# Building an Antibody Interface on a Bacterial Transcription Factor, One Candidate at a Time

The target is a response regulator transcription factor from Actinomycetes, possibly a single domain of it. Response regulators typically help bacteria adjust gene activity to signals. The structures and binding effects below are all computed predictions; nothing here was measured.

Target sequence: MEHLDSGGGLGLSTRDLAVLGMLASGADIAQIASALNYSGRTIKNIIHGITNTLGVNNRTQAVAYVVRAGLL

The binder is an antibody Fv, a VH paired with a VL. Residues are numbered sequentially along each chain, not by an antibody scheme.

Starting design: VH: QVHLQQSGAELLRPGTSVKMSCKASGYTNPTYLMGWTKQRPGHGLEWIGDILPSEDYTNYNEKFKGKATLTADKSSSTAYMQFSSLTSEDSAIYYCARTEHDLKENEKKMYWGQGTSVTVSS VL: DIILTQDELSNPVTSGESVSISCRSSKSVVSRIGKNVLNWFLQRPGQSPQLLIYLASKRASGVSDRFSGSGSGTDFTLEISRVKAEDVGVYYCQQVRELPVTFGGGTKLEIK

Folding the sequences together gives this model.
Amino acid sequence: MEHLDSGGGLGLSTRDLAVLGMLASGADIAQIASALNYSGRTIKNIIHGITNTLGVNNRTQAVAYVVRAGLL
Amino acid sequence: QVHLQQSGAELLRPGTSVKMSCKASGYTNPTYLMGWTKQRPGHGLEWIGDILPSEDYTNYNEKFKGKATLTADKSSSTAYMQFSSLTSEDSAIYYCARTEHDLKENEKKMYWGQGTSVTVSS
Amino acid sequence: DIILTQDELSNPVTSGESVSISCRSSKSVVSRIGKNVLNWFLQRPGQSPQLLIYLASKRASGVSDRFSGSGSGTDFTLEISRVKAEDVGVYYCQQVRELPVTFGGGTKLEIK
Repeated sequence: MEHLDSGGGLGLSTRDLAVLGMLASGADIAQIASALNYSGRTIKNIIHGITNTLGVNNRTQAVAYVVRAGLL
Repeated sequence: QVHLQQSGAELLRPGTSVKMSCKASGYTNPTYLMGWTKQRPGHGLEWIGDILPSEDYTNYNEKFKGKATLTADKSSSTAYMQFSSLTSEDSAIYYCARTEHDLKENEKKMYWGQGTSVTVSS
Repeated sequence: DIILTQDELSNPVTSGESVSISCRSSKSVVSRIGKNVLNWFLQRPGQSPQLLIYLASKRASGVSDRFSGSGSGTDFTLEISRVKAEDVGVYYCQQVRELPVTFGGGTKLEIK
């Protein structure tokens, strides 16, 4: 977790950053789930939360944004 | 290290099309953005668009929609940009730039091609 | 579109001096997670651009610690300490906070 947000949850947690970093490195859901010892459903829910926090519409936009910006 | 090799200089007539290439070698990261930038002498840098080949996701500067077409061939690690309906305003140097995020080093990595000179003669 | 404005340097720089290059943005370049998504590039004569700084203040790999970036929101500065002949070229800021990606007009650094 990089920071607590007075507006309620606008930051990315350490877990979120780990998932996002693996997405940006080309990992699929199964690889991320295995690496972090979560179910695939849990990883999908984490990814949905990341997209909301970044203000993008989907996983693809999140990956493009992170790679373009160097956000991690 | 990653090396980007762009296709050679082009001398073209107005109203024609050109397709230029940007081939990457020496890389290991399958997720990257390939961006394209226009530079005319004295005019600085202008972003044309980028493509995320792993997701078939392409973004264009509105100024270049309908003018530029970005594609990529993942099997050959080559990105392409096609310009249509060439005019003298399209005479410029065009750069490709590959952007990756290196998770292990937690850093942005960026590599630029050498540029492709395009000259549109009247 | 976000417009980035860079001023010209008023005087030639003597080798060994420090110089500051400004970039002003027409809109905030702060992401929804609080990061300033602004880059700095150097284009040396006859060469492709080279990334120096990203996220306003992070140096790219292999870039000398003589380069430092600062600022937030709409006002940004690239500082170059102990300027060397190899620093000659045009410096561009770039925002990638929103599409289209845009560049500043460039600031030319000349020595003496």

The site is mostly greasy. Target helices supply Leu20, Gly21, Ala24, Val63, Ala64, Val67 and Ala69, and a loop adds Gly70, Leu71 and Leu72. Polar features sit among them, notably Arg68, Thr60 and Tyr65. In the starting model, VH Asp50 formed a salt bridge with target Arg68, VH Tyr57 lay against Thr60, Gln61 and Ala64, and VL Arg32 hydrogen-bonded to the backbone of target Asn52.

Each candidate was compared with the working design, the best version so far, and replaced it only if predicted to bind better.

## 1. VH position 54

The first mutation put asparagine in place of VH Ser54, in CDR-H2. Its predicted effect on binding was null, so the working design stayed as it was. Neither serine nor asparagine held a steady contact with the target. Both are small, polar and uncharged, so the swap probably offered the target little that was new.

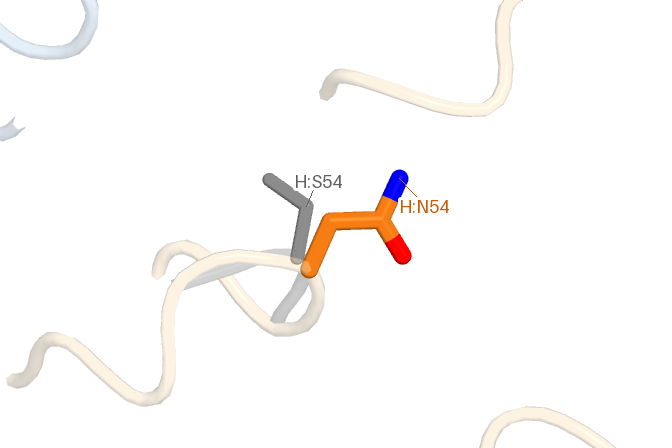
VH asparagine in place of Ser54, with the old side chain gray and the new one orange; target residues would be blue, but none is close enough to be drawn. Throughout, dashed lines are the polar contacts of just the one model drawn; the text follows the consensus of the predictions, so the two can differ.

## 2. VH position 107

Next came valine in place of VH Glu107, in CDR-H3. What it did, basically, was leave predicted binding as it was, and it was not carried forward. The mutation removed a negative charge and added a greasy side chain, but neither residue touched the target steadily, which probably explains the indifference.

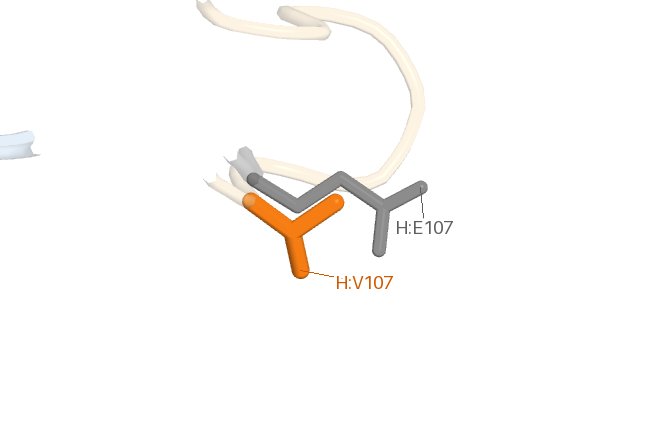
VH valine in place of Glu107, with no target residue close enough to be drawn.

## 3. VH positions 103 and 108, VL position 37

Three mutations arrived together: phenylalanine in place of VH Leu103, tryptophan in place of VH Lys108, and leucine in place of VL Val37. Candidate versus working design: stronger, by prediction. All three were kept.

VH Leu103 had touched target Gly21; Phe103 reached Ala24 as well. Lys108 had hydrogen-bonded to the backbone of Arg68 and rested on Gly70, whereas Trp108 hydrogen-bonded to the backbone of Val67 and covered Ala69 and Gly70. VL Leu37 added Tyr65 and Leu71 to valine's contact with Ala69. Larger nonpolar surfaces probably suited this greasy site, though the trio cannot be separated.

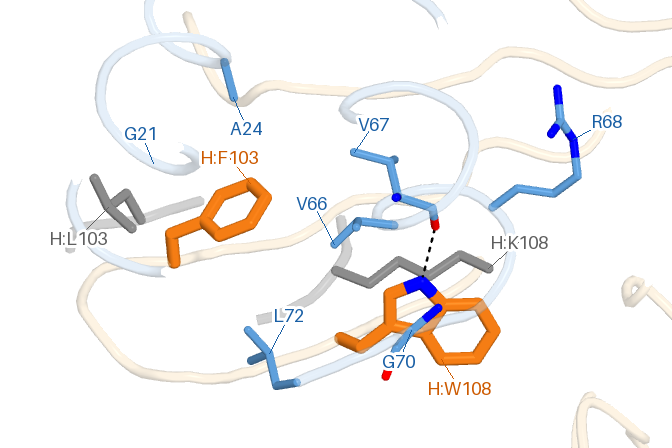
VH phenylalanine in place of Leu103 and tryptophan in place of Lys108, near target Gly21, Ala24, Val66, Val67, Arg68, Gly70 and Leu72.

## 4. VH positions 57 and 103, VL position 97

This candidate combined glutamate in place of VH Tyr57, leucine in place of VH Phe103, and isoleucine in place of VL Arg97. Swapped into the working design, the set impaired predicted binding and was dropped.

Tyr57 had spanned target Thr60, Gln61 and Ala64; glutamate kept only Thr60. Leu103 touched Ser25 rather than Gly21 and Ala24. At VL position 97, both residues merely grazed Tyr65. The likeliest reason is the lost aromatic and nonpolar surface in VH, but the shares of the two VH mutations are unknown.

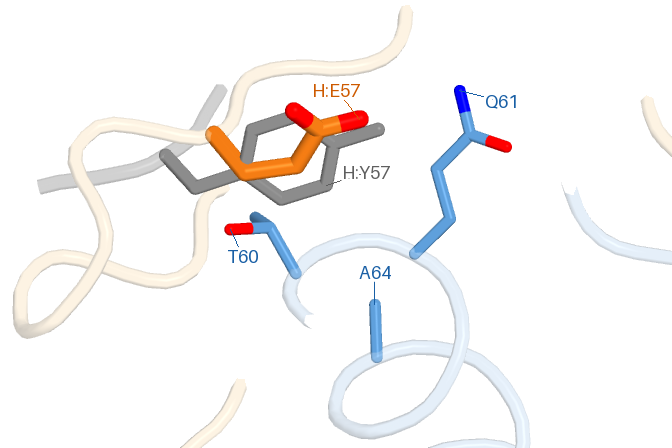
VH glutamate in place of Tyr57, near target Thr60, Gln61 and Ala64.

## 5. VH positions 33 and 101, VL position 99

Here glycine took the place of VH Leu33, lysine that of VH His101, and tryptophan that of VL Leu99. With these changes, the binder was expected to bind far less tightly, and the working design stood.

Leu33 had covered target Ala64, Val67 and Arg68, His101 had touched Leu72, and VL Leu99 had rested on Arg68. The candidate gave no trustworthy model of the bound complex, so its new contacts cannot be read. Glycine has no side chain to replace leucine's nonpolar surface, which may have contributed, but the three effects remain entangled.

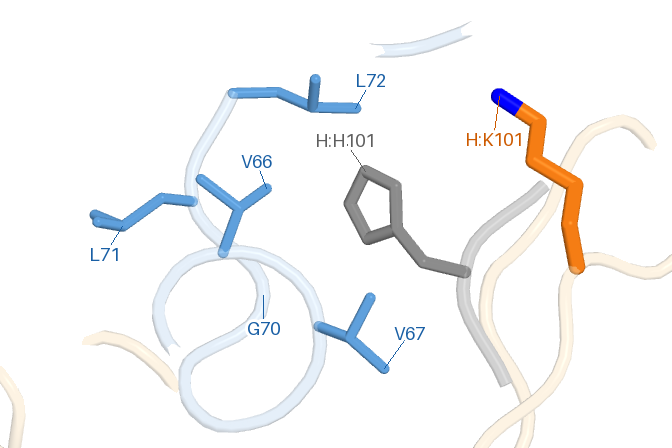
VH lysine in place of His101, laid onto the earlier design's pose, near target Val66, Val67, Gly70, Leu71 and Leu72.

## 6. VH position 101

A single mutation followed: valine in place of VH His101, in CDR-H3. Its predicted effect on binding was favorable, and it joined the working design.

Histidine had touched only target Leu72, while valine met both Val67 and Leu72. Nearby, VH Phe103 gained Leu20, although VH Thr31 lost its hydrogen bond to the backbone of Ala24 and VH Leu33 lost Ala64. A compact nonpolar side chain probably fits better between two nonpolar neighbors than a polar ring does.

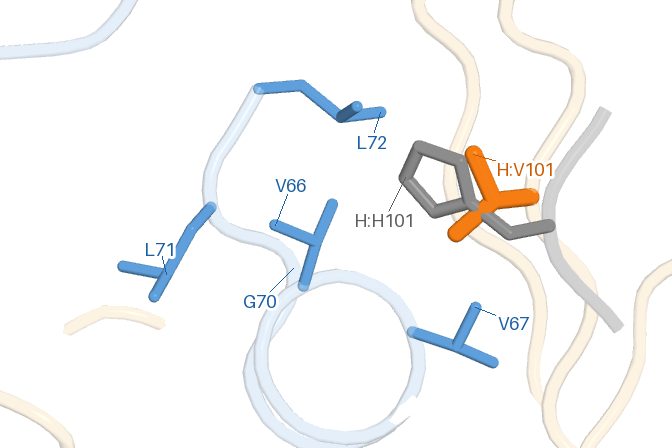
VH valine in place of His101, near target Val66, Val67, Gly70, Leu71 and Leu72.

## 7. VH position 103

This candidate tested leucine in place of VH Phe103 on its own. What it did, basically, was reduce predicted binding, so phenylalanine stayed.

In the working design, Phe103 touched target Leu17, Leu20, Gly21, Val66 and Leu72. Leucine kept only Gly21. VH Thr31 gained a hydrogen bond to the backbone of Gly26, evidently without making up the difference. The smaller side chain probably left much of this greasy pocket uncovered, and with no other mutation present, the drop belongs to this position.

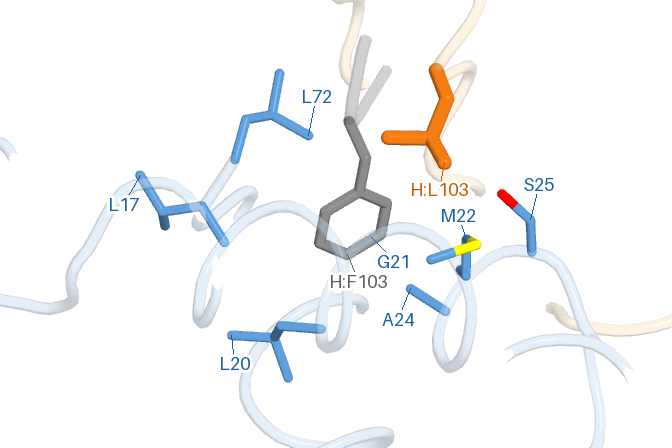
VH leucine in place of Phe103, near target Leu17, Leu20, Gly21, Met22, Ala24, Ser25 and Leu72.

## 8. VH positions 54 and 55, VL position 35

Asparagine returned in place of VH Ser54, now with isoleucine in place of VH Glu55 and tyrosine in place of VL Lys35. Candidate versus working design: stronger, by prediction. All three were carried forward.

Glu55 had hydrogen-bonded to target Thr60 and lain against it; Ile55 touched Ala24, Thr60 and Val63. VL Tyr35 kept lysine's contact with Leu71 but lost its hydrogen bond to the backbone of Leu72. Asn54 only grazed Ala24, Ser25 and Gly26. Isoleucine's nonpolar match to Ala24 and Val63 may have helped, but the gain belongs to the group.

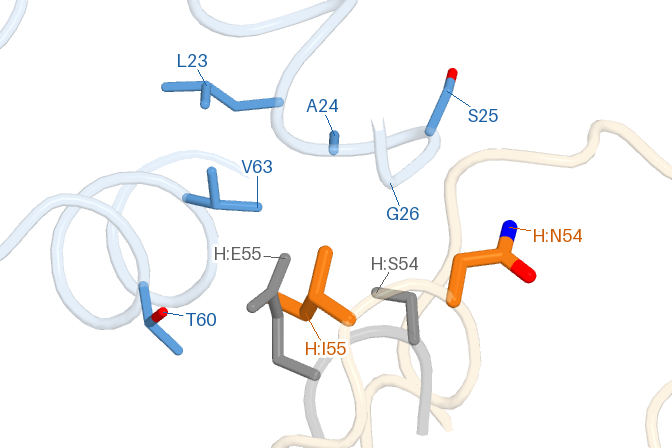
VH asparagine in place of Ser54 and isoleucine in place of Glu55, near target Leu23, Ala24, Ser25, Gly26, Thr60 and Val63.

## 9. VL positions 32, 55 and 99

Three VL mutations came next: glycine in place of Arg32, isoleucine in place of Leu55, and tyrosine in place of Leu99. Swapped into the working design, they impaired predicted binding and were set aside.

Arg32 had hydrogen-bonded to the backbone of target Asn52 and lain against Leu54; glycine made no steady contact. Ile55, like leucine, only skimmed the target. Tyr99 added a hydrogen bond to Arg68, yet VH Asp50 lost its salt bridge with that same arginine. Losing both polar anchors may have outweighed the new bond, though no single mutation can be blamed.

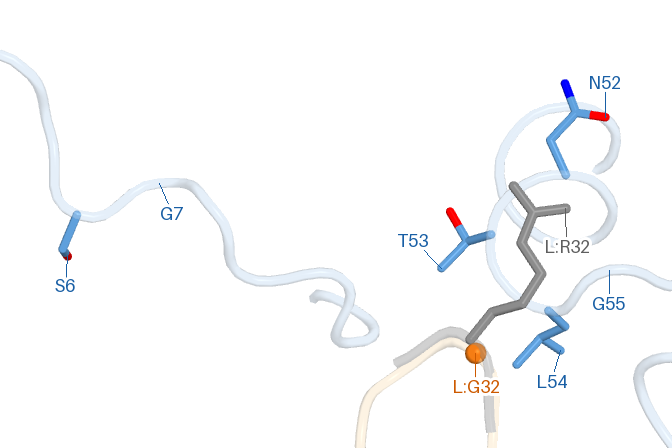
VL glycine in place of Arg32, near target Ser6, Gly7, Asn52, Thr53, Leu54 and Gly55.

## 10. VH positions 55 and 108, VL position 31

This set placed asparagine at VH Ile55, tyrosine at VH Trp108 and threonine at VL Ser31. With it, the binder was expected to bind less tightly, so the working design was unchanged.

Asn55 hydrogen-bonded to the backbone of target Leu23 but gave up contact with Ala24, Thr60 and Val63. Tyr108 still covered Ala69 and Gly70, hydrogen-bonding to the backbone of Arg68 instead of Val67. VL Thr31 settled against Tyr65. The lost nonpolar contact at VH position 55 is a plausible cause, not an isolated one.

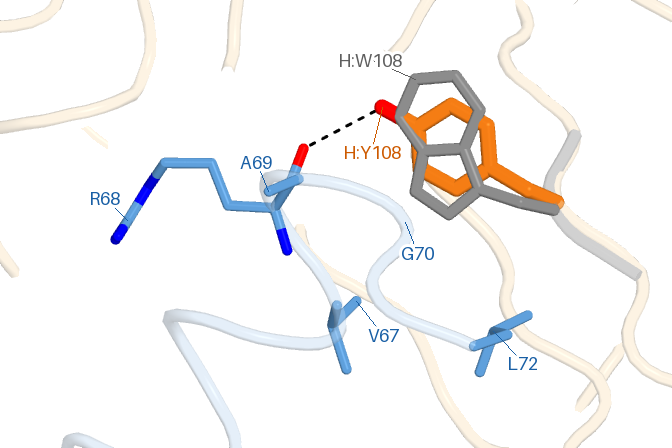
VH tyrosine in place of Trp108, near target Val67, Arg68, Ala69, Gly70 and Leu72.

## 11. VH positions 33 and 103, VL position 34

Methionine replaced both VH Leu33 and VH Phe103, while lysine replaced VL Gly34. The predicted effect on binding was null, and none of the three was adopted.

Met103 touched the same five target residues as phenylalanine: Leu17, Leu20, Gly21, Val66 and Leu72. Met33 exchanged Val67 for Ala64 and kept Arg68. VL Lys34 lay against Leu10. Methionine is also large and nonpolar, which may be why it served here, though small opposing effects could be hidden in the total.

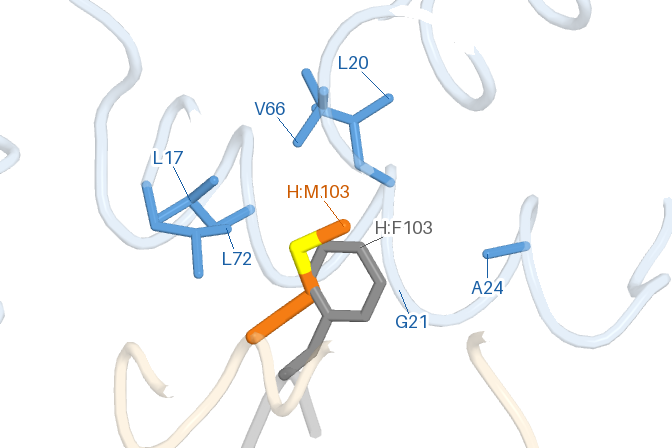
VH methionine in place of Phe103, near target Leu17, Leu20, Gly21, Ala24, Val66 and Leu72.

## 12. VH positions 31, 55 and 108

This candidate carried valine in place of VH Thr31, glutamate in place of VH Ile55, and lysine in place of VH Trp108. What the trio did, basically, was reduce predicted binding, and it was rejected.

Val31 kept threonine's contact with target Ala24. Glu55 formed a salt bridge with Arg59 and a hydrogen bond to Thr60, but lost Ala24 and Val63. Lys108 hydrogen-bonded to the backbone of Arg68 and kept Gly70, not Ala69. The added charge pairing probably did not repay the lost nonpolar contact, but the mutations' shares are unresolved.

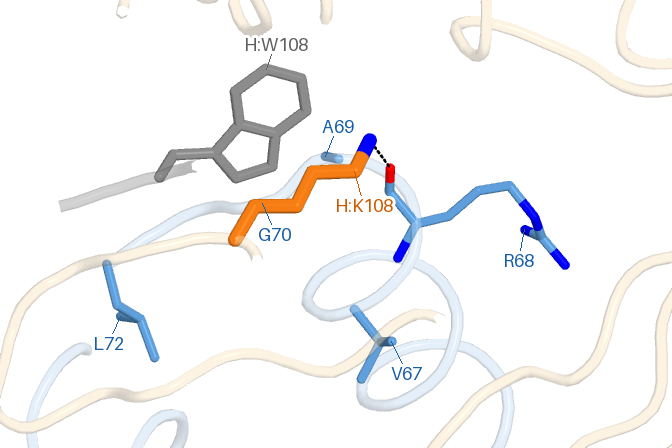
VH lysine in place of Trp108, near target Val67, Arg68, Ala69, Gly70 and Leu72.

## 13. VH positions 101, 103 and 108

Three CDR-H3 positions went back to their original residues: histidine for VH Val101, leucine for VH Phe103 and lysine for VH Trp108. Candidate versus working design: weaker, by prediction. The working design held.

His101 lost target Val67, Leu103 had no steady contact at all, and Lys108 lost Ala69. VL Arg32 also lost its hydrogen bond to the backbone of Asn52. Less nonpolar coverage across the loop is the likely reason, in keeping with the single mutations tested earlier at positions 101 and 103.

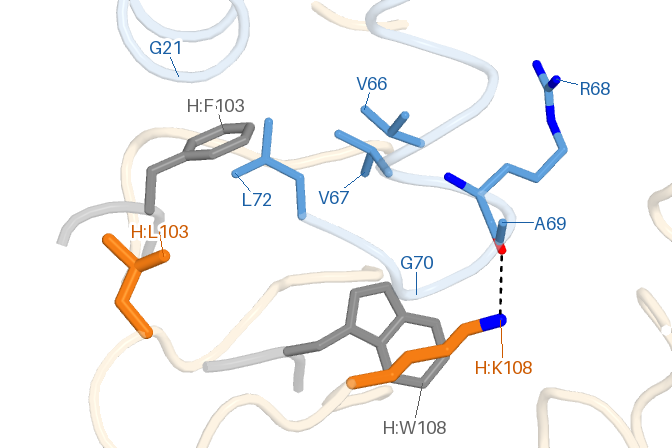
VH leucine in place of Phe103 and lysine in place of Trp108, near target Gly21, Val66, Val67, Arg68, Ala69, Gly70 and Leu72.

## 14. VH positions 31 and 55, VL position 37

Valine in place of VH Thr31 returned, joined by leucine in place of VH Ile55 and phenylalanine in place of VL Leu37. Swapped into the working design, the set impaired predicted binding and went no further.

Val31 still touched target Ala24. Leu55 kept Thr60 and Val63 but lost Ala24, and VL Phe37 retained Tyr65, Ala69 and Leu71. VH Phe103 also lost Leu17. These are modest shifts among similar nonpolar side chains, and they do not clearly explain the result.

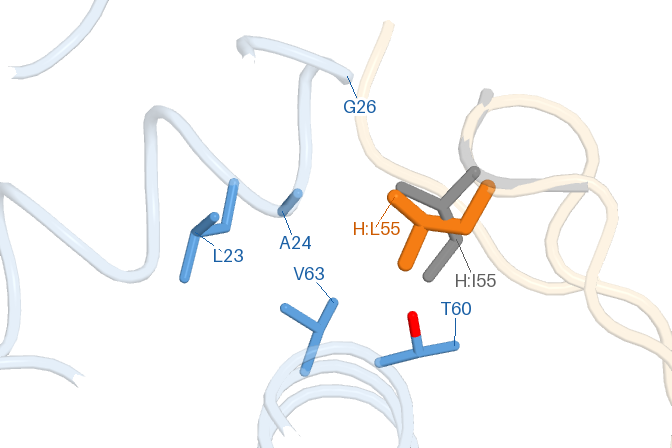
VH leucine in place of Ile55, near target Leu23, Ala24, Gly26, Thr60 and Val63.

## 15. VH position 57, VL positions 31 and 37

Asparagine replaced VH Tyr57, arginine replaced VL Ser31 and tryptophan replaced VL Leu37. With these mutations, the binder was expected to bind far less tightly, and they were discarded.

Asn57 kept target Thr60 but lost Gln61 and Ala64. VL Arg31 gained a hydrogen bond to the backbone of Gly55, while VL Arg32 lost Leu54. Trp37 touched the same residues as leucine. Losing tyrosine's aromatic surface may have hurt, but the contacts alone do not account for so large a drop.

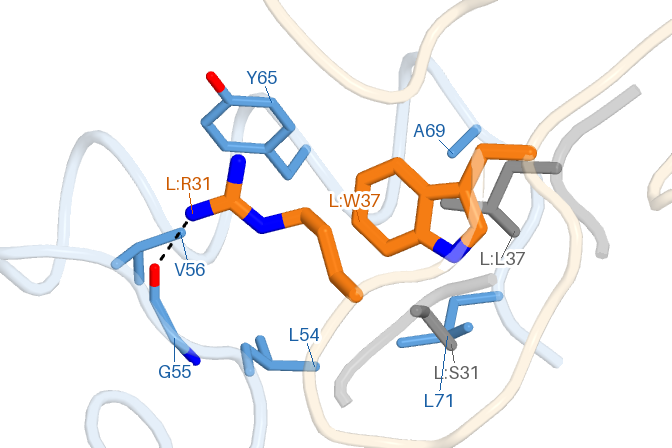
VL arginine in place of Ser31 and tryptophan in place of Leu37, near target Leu54, Gly55, Val56, Tyr65, Ala69 and Leu71.

## The final design

The best design overall was the eighth candidate, predicted to bind far better than the start. It carries seven mutations: Asn54, Ile55, Val101, Phe103 and Trp108 in VH, and Tyr35 and Leu37 in VL.

Final design: VH: QVHLQQSGAELLRPGTSVKMSCKASGYTNPTYLMGWTKQRPGHGLEWIGDILPNIDYTNYNEKFKGKATLTADKSSSTAYMQFSSLTSEDSAIYYCARTEVDFKENEWKMYWGQGTSVTVSS VL: DIILTQDELSNPVTSGESVSISCRSSKSVVSRIGYNLLNWFLQRPGQSPQLLIYLASKRASGVSDRFSGSGSGTDFTLEISRVKAEDVGVYYCQQVRELPVTFGGGTKLEIK

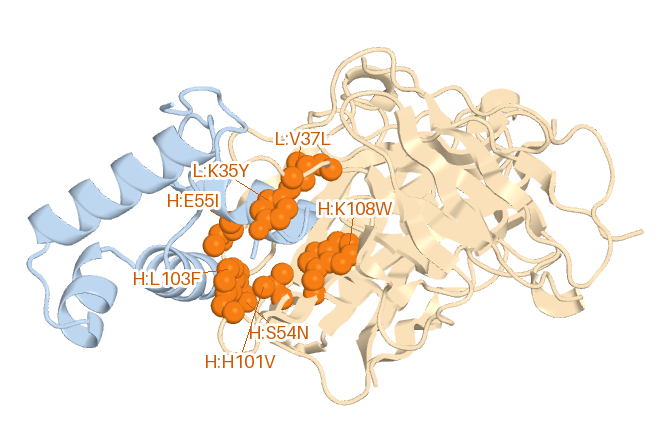
The whole final complex, with the target pale blue, the binder pale orange, and side chains that differ from the start shown as orange spheres.

## What this target wants from a binder

The predictions favor a broad nonpolar surface held by a few polar anchors. The clearest lessons concern VH positions 103 and 101, where single mutations were tested. Position 103 wants a large nonpolar side chain: phenylalanine outperformed leucine, and methionine was tolerated in a mixed set. Position 101 favors valine over histidine against target Val67 and Leu72.

Elsewhere the evidence comes from grouped mutations. VH position 55 seems to favor isoleucine near Ala24, Thr60 and Val63; sets bringing asparagine, glutamate or leucine there were all weaker. VH position 108 seems to favor tryptophan over lysine or tyrosine, and VH position 57 tyrosine over glutamate or asparagine. At VL position 37, leucine came in with a gain, while sets with phenylalanine or tryptophan fell short, so bigger is not always better.

It also seems wise to keep VL Arg32 and the salt bridge between VH Asp50 and target Arg68, though neither was tested alone. What to avoid, on these predictions, is shrinking the side chain at VH position 103, or trading nonpolar contact for a new hydrogen bond or charge pair and expecting an even exchange. Positions that never touch the target, such as VH 107, offer little to gain.